Student: The target is a bacterial molybdopterin synthase sulfur carrier subunit: MRITVLLFAHLADAFGVRSLSLDLPEGAMAGDVLEALIRRAPQAAPFRDRLAVAVDERYAPADQPLREGAVVAVIPPVSGG

The starting nanobody, numbered sequentially, is: QVQLVESGGGSVQAGGSLRLSCAASGSDYGFFAMGWYRQAPGKQRELVAAISLAGNTNYADFVKGRFTISRDNAKNTVYLQMNSLKPEDTAVYYCKASDYDPDIPGRLVDYWGQGTQVTVSS

The predicted pose of the binder on its target:
Amino acid sequence: MRITVLLFAHLADAFGVRSLSLDLPEGAMAGDVLEALIRRAPQAAPFRDRLAVAVDERYAPADQPLREGAVVAVIPPVSGG
Amino acid sequence: QVQLVESGGGSVQAGGSLRLSCAASGSDYGFFAMGWYRQAPGKQRELVAAISLAGNTNYADFVKGRFTISRDNAKNTVYLQMNSLKPEDTAVYYCKASDYDPDIPGRLVDYWGQGTQVTVSS
Repeated sequence: MRITVLLFAHLADAFGVRSLSLDLPEGAMAGDVLEALIRRAPQAAPFRDRLAVAVDERYAPADQPLREGAVVAVIPPVSGG
Repeated sequence: QVQLVESGGGSVQAGGSLRLSCAASGSDYGFFAMGWYRQAPGKQRELVAAISLAGNTNYADFVKGRFTISRDNAKNTVYLQMNSLKPEDTAVYYCKASDYDPDIPGRLVDYWGQGTQVTVSS
């Protein structure tokens, strides 16, 4: 399946883009997006546990299934809560 | 040149068990995803189970807890433990490995094994 990934802040800077298209295997979940980004840009690995994923504008758990054409935002942690 | 070699197929009575293995060579750093598909005669190839490099698993609905996928990243090997086998599980089982193209950002490349026959008799 193919999805759109939205990148922000230091991730956008690291990838040089604010969005990208990403292929995922059949049956992929929201957490697989983070792992795909880290595989492409290993410098993101230290942030793995601090990043949140939103699918179609809603925060999603790592095990949420994805569908063709989903828009997945990878969101850095919010300071101060 | 990536090569995938399946093993562990064969014939078994209904209710029996088999363990499939798929060893990948030609890559020393593992694959983003590995998995098992099956194809019965006259049917389309369908997902059985998949596992990511991080260990996230996905099973087809027909598995219903009977099969377990696992991987050994050090050996570039994926396994499918198949329990409580039914005649409906008779098919050629294919190993698939996927990884990102180094030159085309976001493009996933799939590699397939030759398939191993699983036959479940009643």

Tutor: All structures and effects on binding here are computed predictions, not measurements.

Student: The first trial combines Y29G in the binder's CDR1 with D99L in CDR3. Is predicted binding up, down, or flat?

Tutor: Down. Position 29 only grazes the target's R39 either way, but D99 forms a salt bridge with R39 that leucine cannot. That loss is the likelier cause, though neither mutation is isolated.

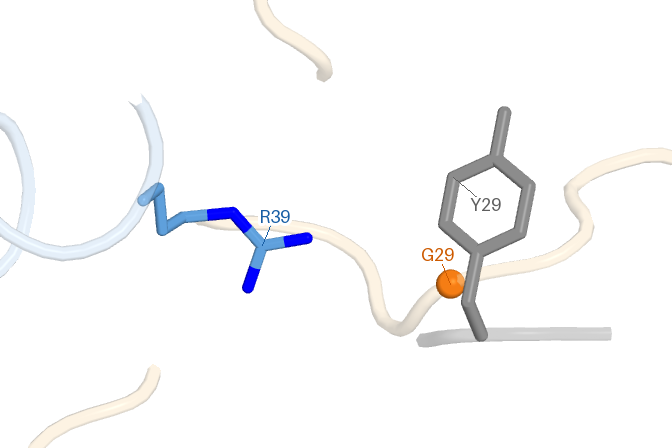
Y29G near the target's R39, with the old side chain gray, the new one orange and target residues blue. The close-ups each come from a single predicted structure, whose polar contacts are dashed; the text follows the consensus of the predictions, so the two can differ.

Student: Would swapping the running best for the Y100L variant, in CDR3, improve predicted binding?

Tutor: No, it's a large setback. Y100 lies against the target's L22 and A36 and hydrogen-bonds to the backbone of D23. Leucine is hydrophobic but lacks the ring and hydroxyl, and the variant has no reliable pose.

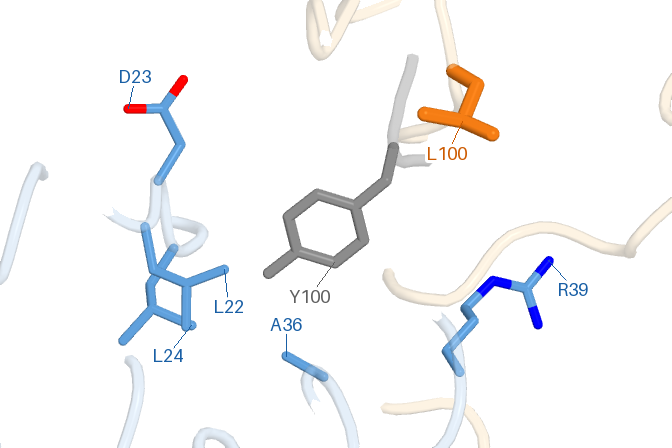
Y100L laid onto the earlier pose, with the target's L22, D23, A36 and R39.

Student: Does G106S, also in CDR3, do anything to predicted binding?

Tutor: Not really. Serine keeps glycine's backbone hydrogen bond with the target's D23, adds one to the backbone of S21 and touches L22. The extra contacts bring no clear gain, so we keep the starting design.

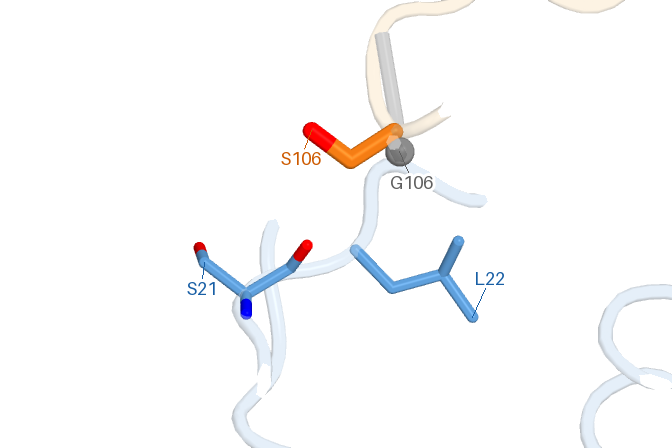
G106S with the target's S21 and L22.

Student: How is modelled binding affected by F32I in CDR1?

Tutor: It isn't, really. The binder's F32 rests on the target's P25, E35, A36 and R39, while isoleucine reaches only P25 and R39. With contacts also shifting elsewhere, a smaller hydrophobic residue seems tolerable, but it isn't adopted.

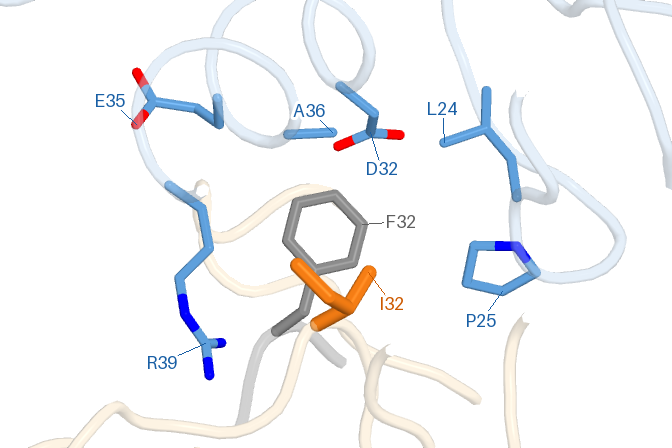
F32I with the target's P25, E35, A36 and R39.

Student: Up, down, or flat: what is predicted for G30R in CDR1 with P105N in CDR3?

Tutor: Down. Position 30 keeps its backbone hydrogen bond to the target's R39, but asparagine largely gives up proline's packing against R40. That loss, a looser loop or the added positive charge near R39 could each contribute.

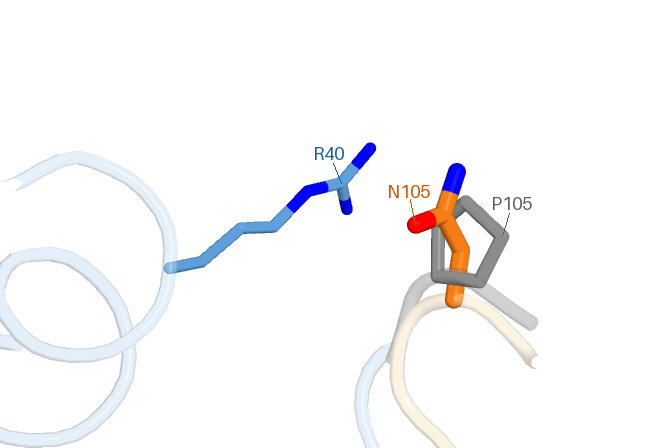
P105N with the target's R40.

Student: Would R107Y, in CDR3, be a predicted improvement on the running best?

Tutor: No, a large setback, with no dependable pose. R107 forms a salt bridge with the target's D23, despite sitting near the like-charged R2. Tyrosine removes both interactions, so the attraction may matter more than the repulsion.

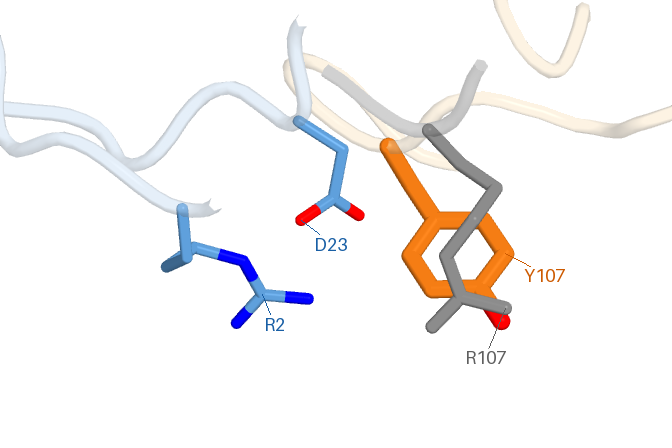
R107Y with the target's R2 and D23.

Student: Does Y100Q change predicted binding at all?

Tutor: Yes, it weakens it greatly, and the pose is uncertain. Glutamine can hydrogen-bond but has no ring to lay against the target's L22 and A36, so polarity alone appears insufficient.

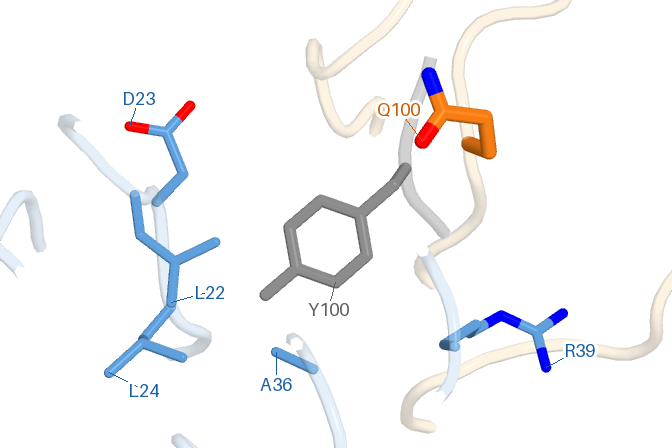
Y100Q laid onto the earlier pose, with the target's L22, D23, A36 and R39.

Student: How does computed binding respond to F32Y with Y100R?

Tutor: Very negatively, with no trustworthy pose. One mutation adds a hydroxyl to the ring resting on the target's P25 and A36, and the other puts a charge where tyrosine meets L22. Earlier trials make Y100R the suspect, leaving F32Y unjudged.

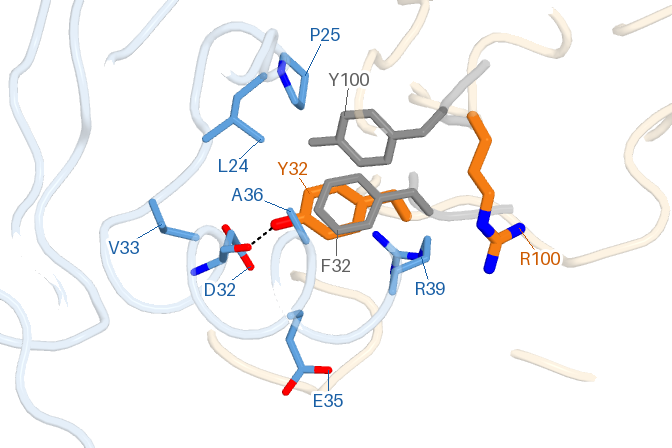
F32Y and Y100R, with target residues including P25, E35, A36 and R39.

Student: Does F31P, in CDR1, send predicted binding up, down, or leave it flat?

Tutor: Down, and the pose is unclear. F31 only brushes the target's R39, so contacts don't explain this. Proline may distort the loop.

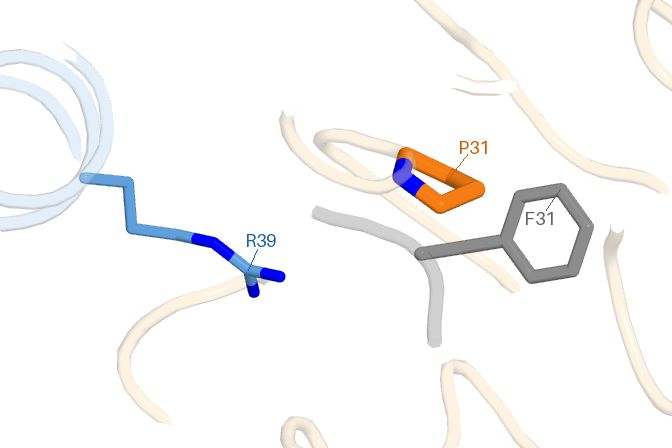
F31P near the target's R39.

Student: Would the A33L variant, in CDR1, improve on the running best?

Tutor: Yes, a predicted improvement. Alanine touches only the target's P25, while leucine also reaches G27, plausibly filling space along that loop. Some contacts go elsewhere, but the binder's F32 gains the target's L24, and its S52 hydrogen-bonds to the target's D32. This becomes the running best.

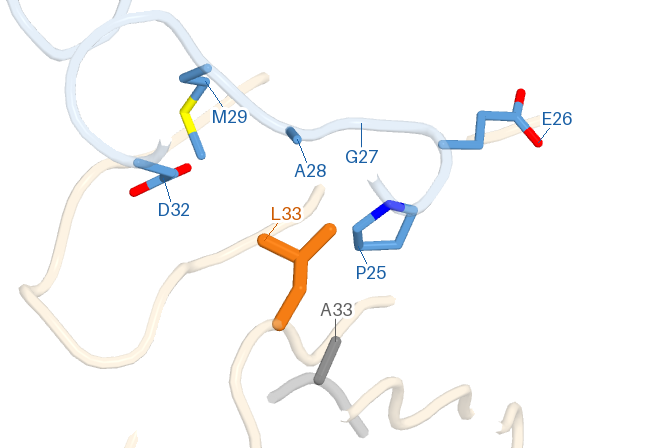
A33L with the target's loop from P25 to M29, and D32.

Student: Do S52F in CDR2 and L108F in CDR3 together do anything to predicted binding?

Tutor: Yes, they weaken it sharply, leaving no convincing pose. Phenylalanine cannot make serine's hydrogen bond to the target's D32, and L108 already nestles against D23, L24 and P25. Either ring might crowd the interface.

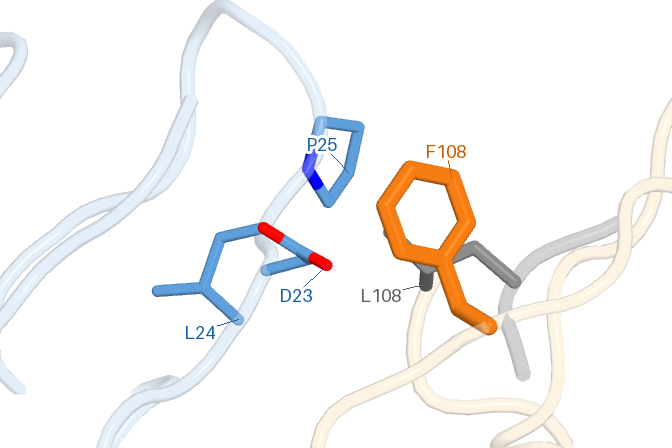
L108F with the target's D23, L24 and P25.

Student: How is expected binding affected by G30N with L33V?

Tutor: Negatively. Position 30 loses only a faint touch on the target's R39, while the shorter valine keeps P25 but misses G27. That suggests leucine's reach matters, though G30N could share the blame.

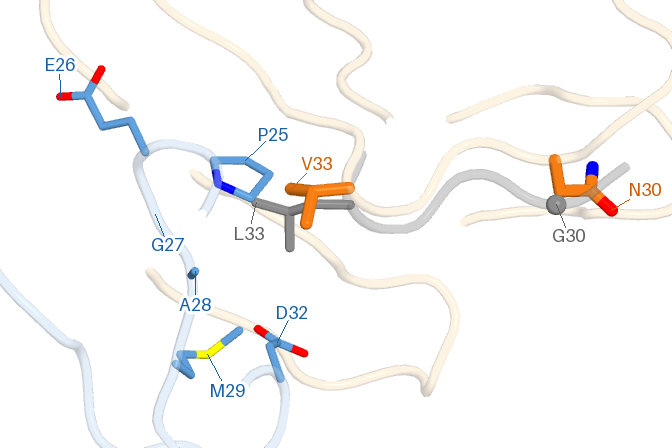
L33V and G30N, with the target's P25 to M29 and D32.

Student: Up, down, or flat in the predictions for S52G with G106R?

Tutor: Up, and both carry forward. Glycine gives up the hydrogen bond to the target's D32, while the binder's T57 gains a backbone hydrogen bond to the target's D63. Arginine packs against the target's R40 despite their like charges. This trial alone can't divide the credit.

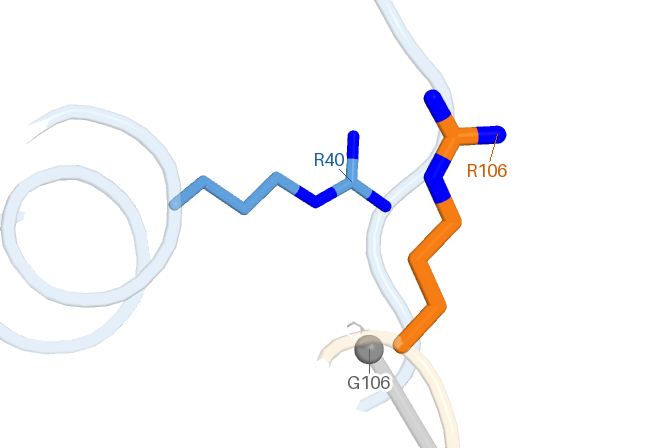
G106R with the target's R40.

Student: Would going back with R106G improve predicted binding?

Tutor: No, it's a lateral change, so R106 stays. Glycine sheds both the packing and the repulsion with the target's R40, which may cancel. This points to S52G as the source of the previous gain, perhaps by letting CDR2 settle differently.

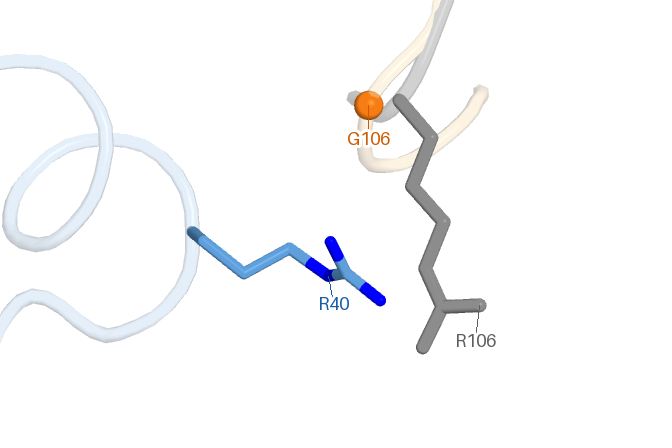
R106G with the target's R40.

Student: Does R106W do anything to modelled binding?

Tutor: Yes, it strengthens it. Arginine meets only the target's R40, whereas tryptophan also contacts F15, L22, A36 and L37. A broad, uncharged ring probably covers this hydrophobic patch as glycine, serine and arginine cannot. It joins the running best.

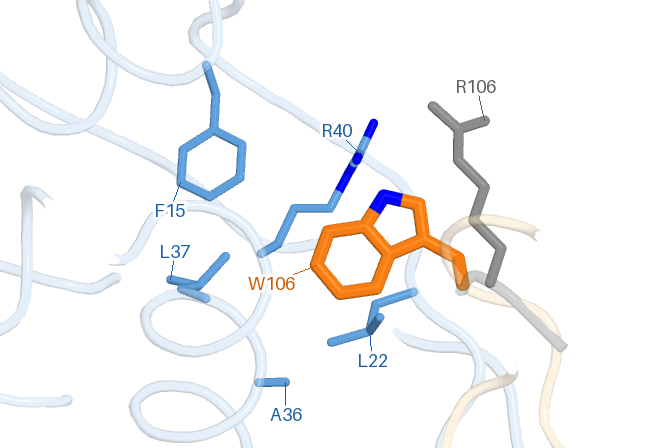
R106W with the target's F15, L22, A36, L37 and R40.

Student: How is predicted binding affected by L33A with D99N?

Tutor: Very negatively. Alanine keeps the target's P25 but loses G27 and A28, and asparagine reduces the salt bridge with R39 to a hydrogen bond. Alanine has already fared worse than leucine, so the cost of the lost charge can't be separated out.

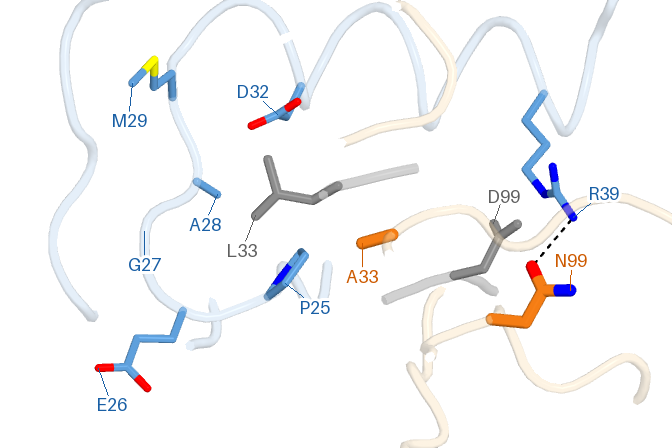
L33A and D99N, with the target's P25 to M29, D32 and R39.

Student: Is predicted binding up, down, or flat with Y100R alone?

Tutor: Far down, with no settled pose. Even with W106 present, the design seems to depend on tyrosine's contact with the target's L22 and the backbone of D23, and a flexible, charged chain is a poor substitute.

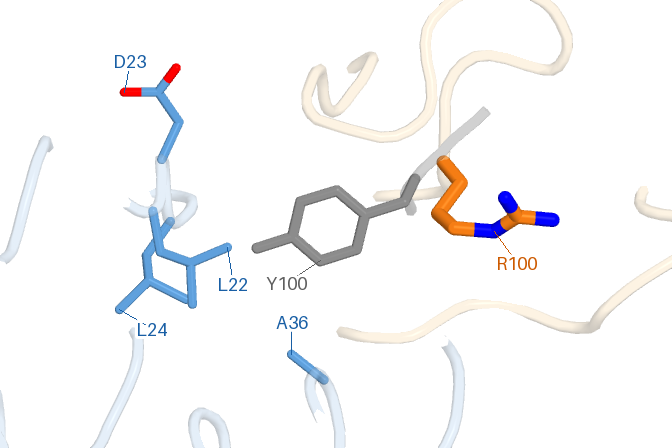
Y100R laid onto the earlier pose, with the target's L22, D23, L24 and A36.

Student: Would swapping in Y100W improve our predicted hit?

Tutor: No, a setback, though milder than the other replacements here. Tryptophan holds a pose against the target's L24, A36 and R40, but loses L22 and the hydrogen bond to D23. An aromatic ring seems to help, with tyrosine's shape and hydroxyl fitting best.

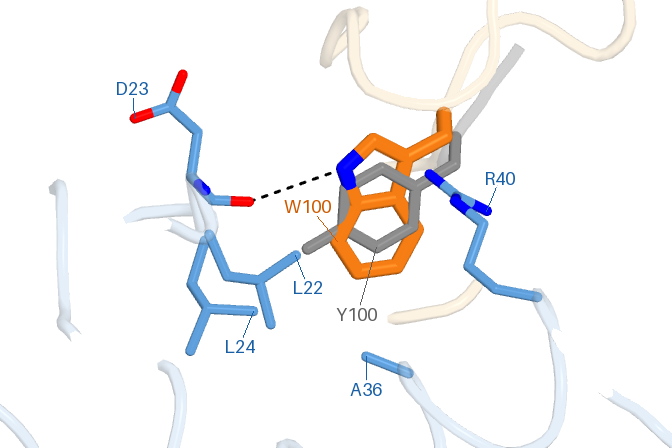
Y100W with the target's L22, D23, L24, A36 and R40.

Student: Which design is best overall?

Tutor: The one carrying A33L, S52G and G106W, predicted to bind far better than the start, with a confidently modelled interface: QVQLVESGGGSVQAGGSLRLSCAASGSDYGFFLMGWYRQAPGKQRELVAAIGLAGNTNYADFVKGRFTISRDNAKNTVYLQMNSLKPEDTAVYYCKASDYDPDIPWRLVDYWGQGTQVTVSS

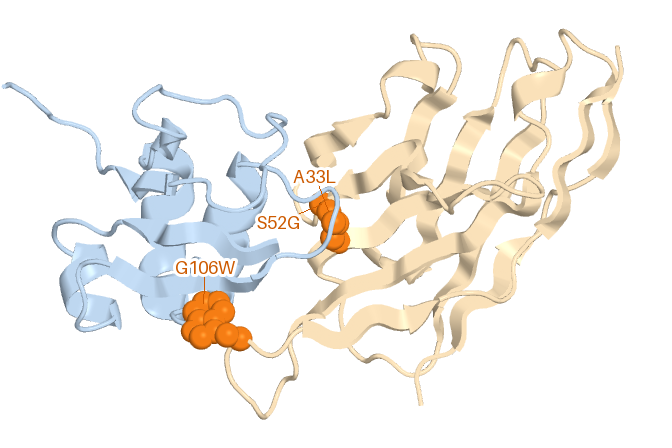
The final complex, with the target pale blue, the binder pale orange and side chains differing from the start as orange spheres.

Student: So what does this target want from a binder?

Tutor: The predictions favor tryptophan at 106 on the hydrophobic patch around the target's F15, L22 and L37, and tyrosine at 100 against L22 and the backbone of D23. The target's loop from P25 to A28 suits leucine at 33, with hydrophobic residues at 32 and 108 also covering P25. Glycine appears preferable at 52.

With less certainty, they favor aspartate at 99, opposite the target's R39, and proline at 105, against R40. Arginine at 107 looks worth keeping, although its early salt bridge with D23 isn't evident in the final interface.

They disfavor replacing Y100, especially with a non-aromatic residue, shortening L33, putting proline at 31, and placing phenylalanines at 52 and 108 together.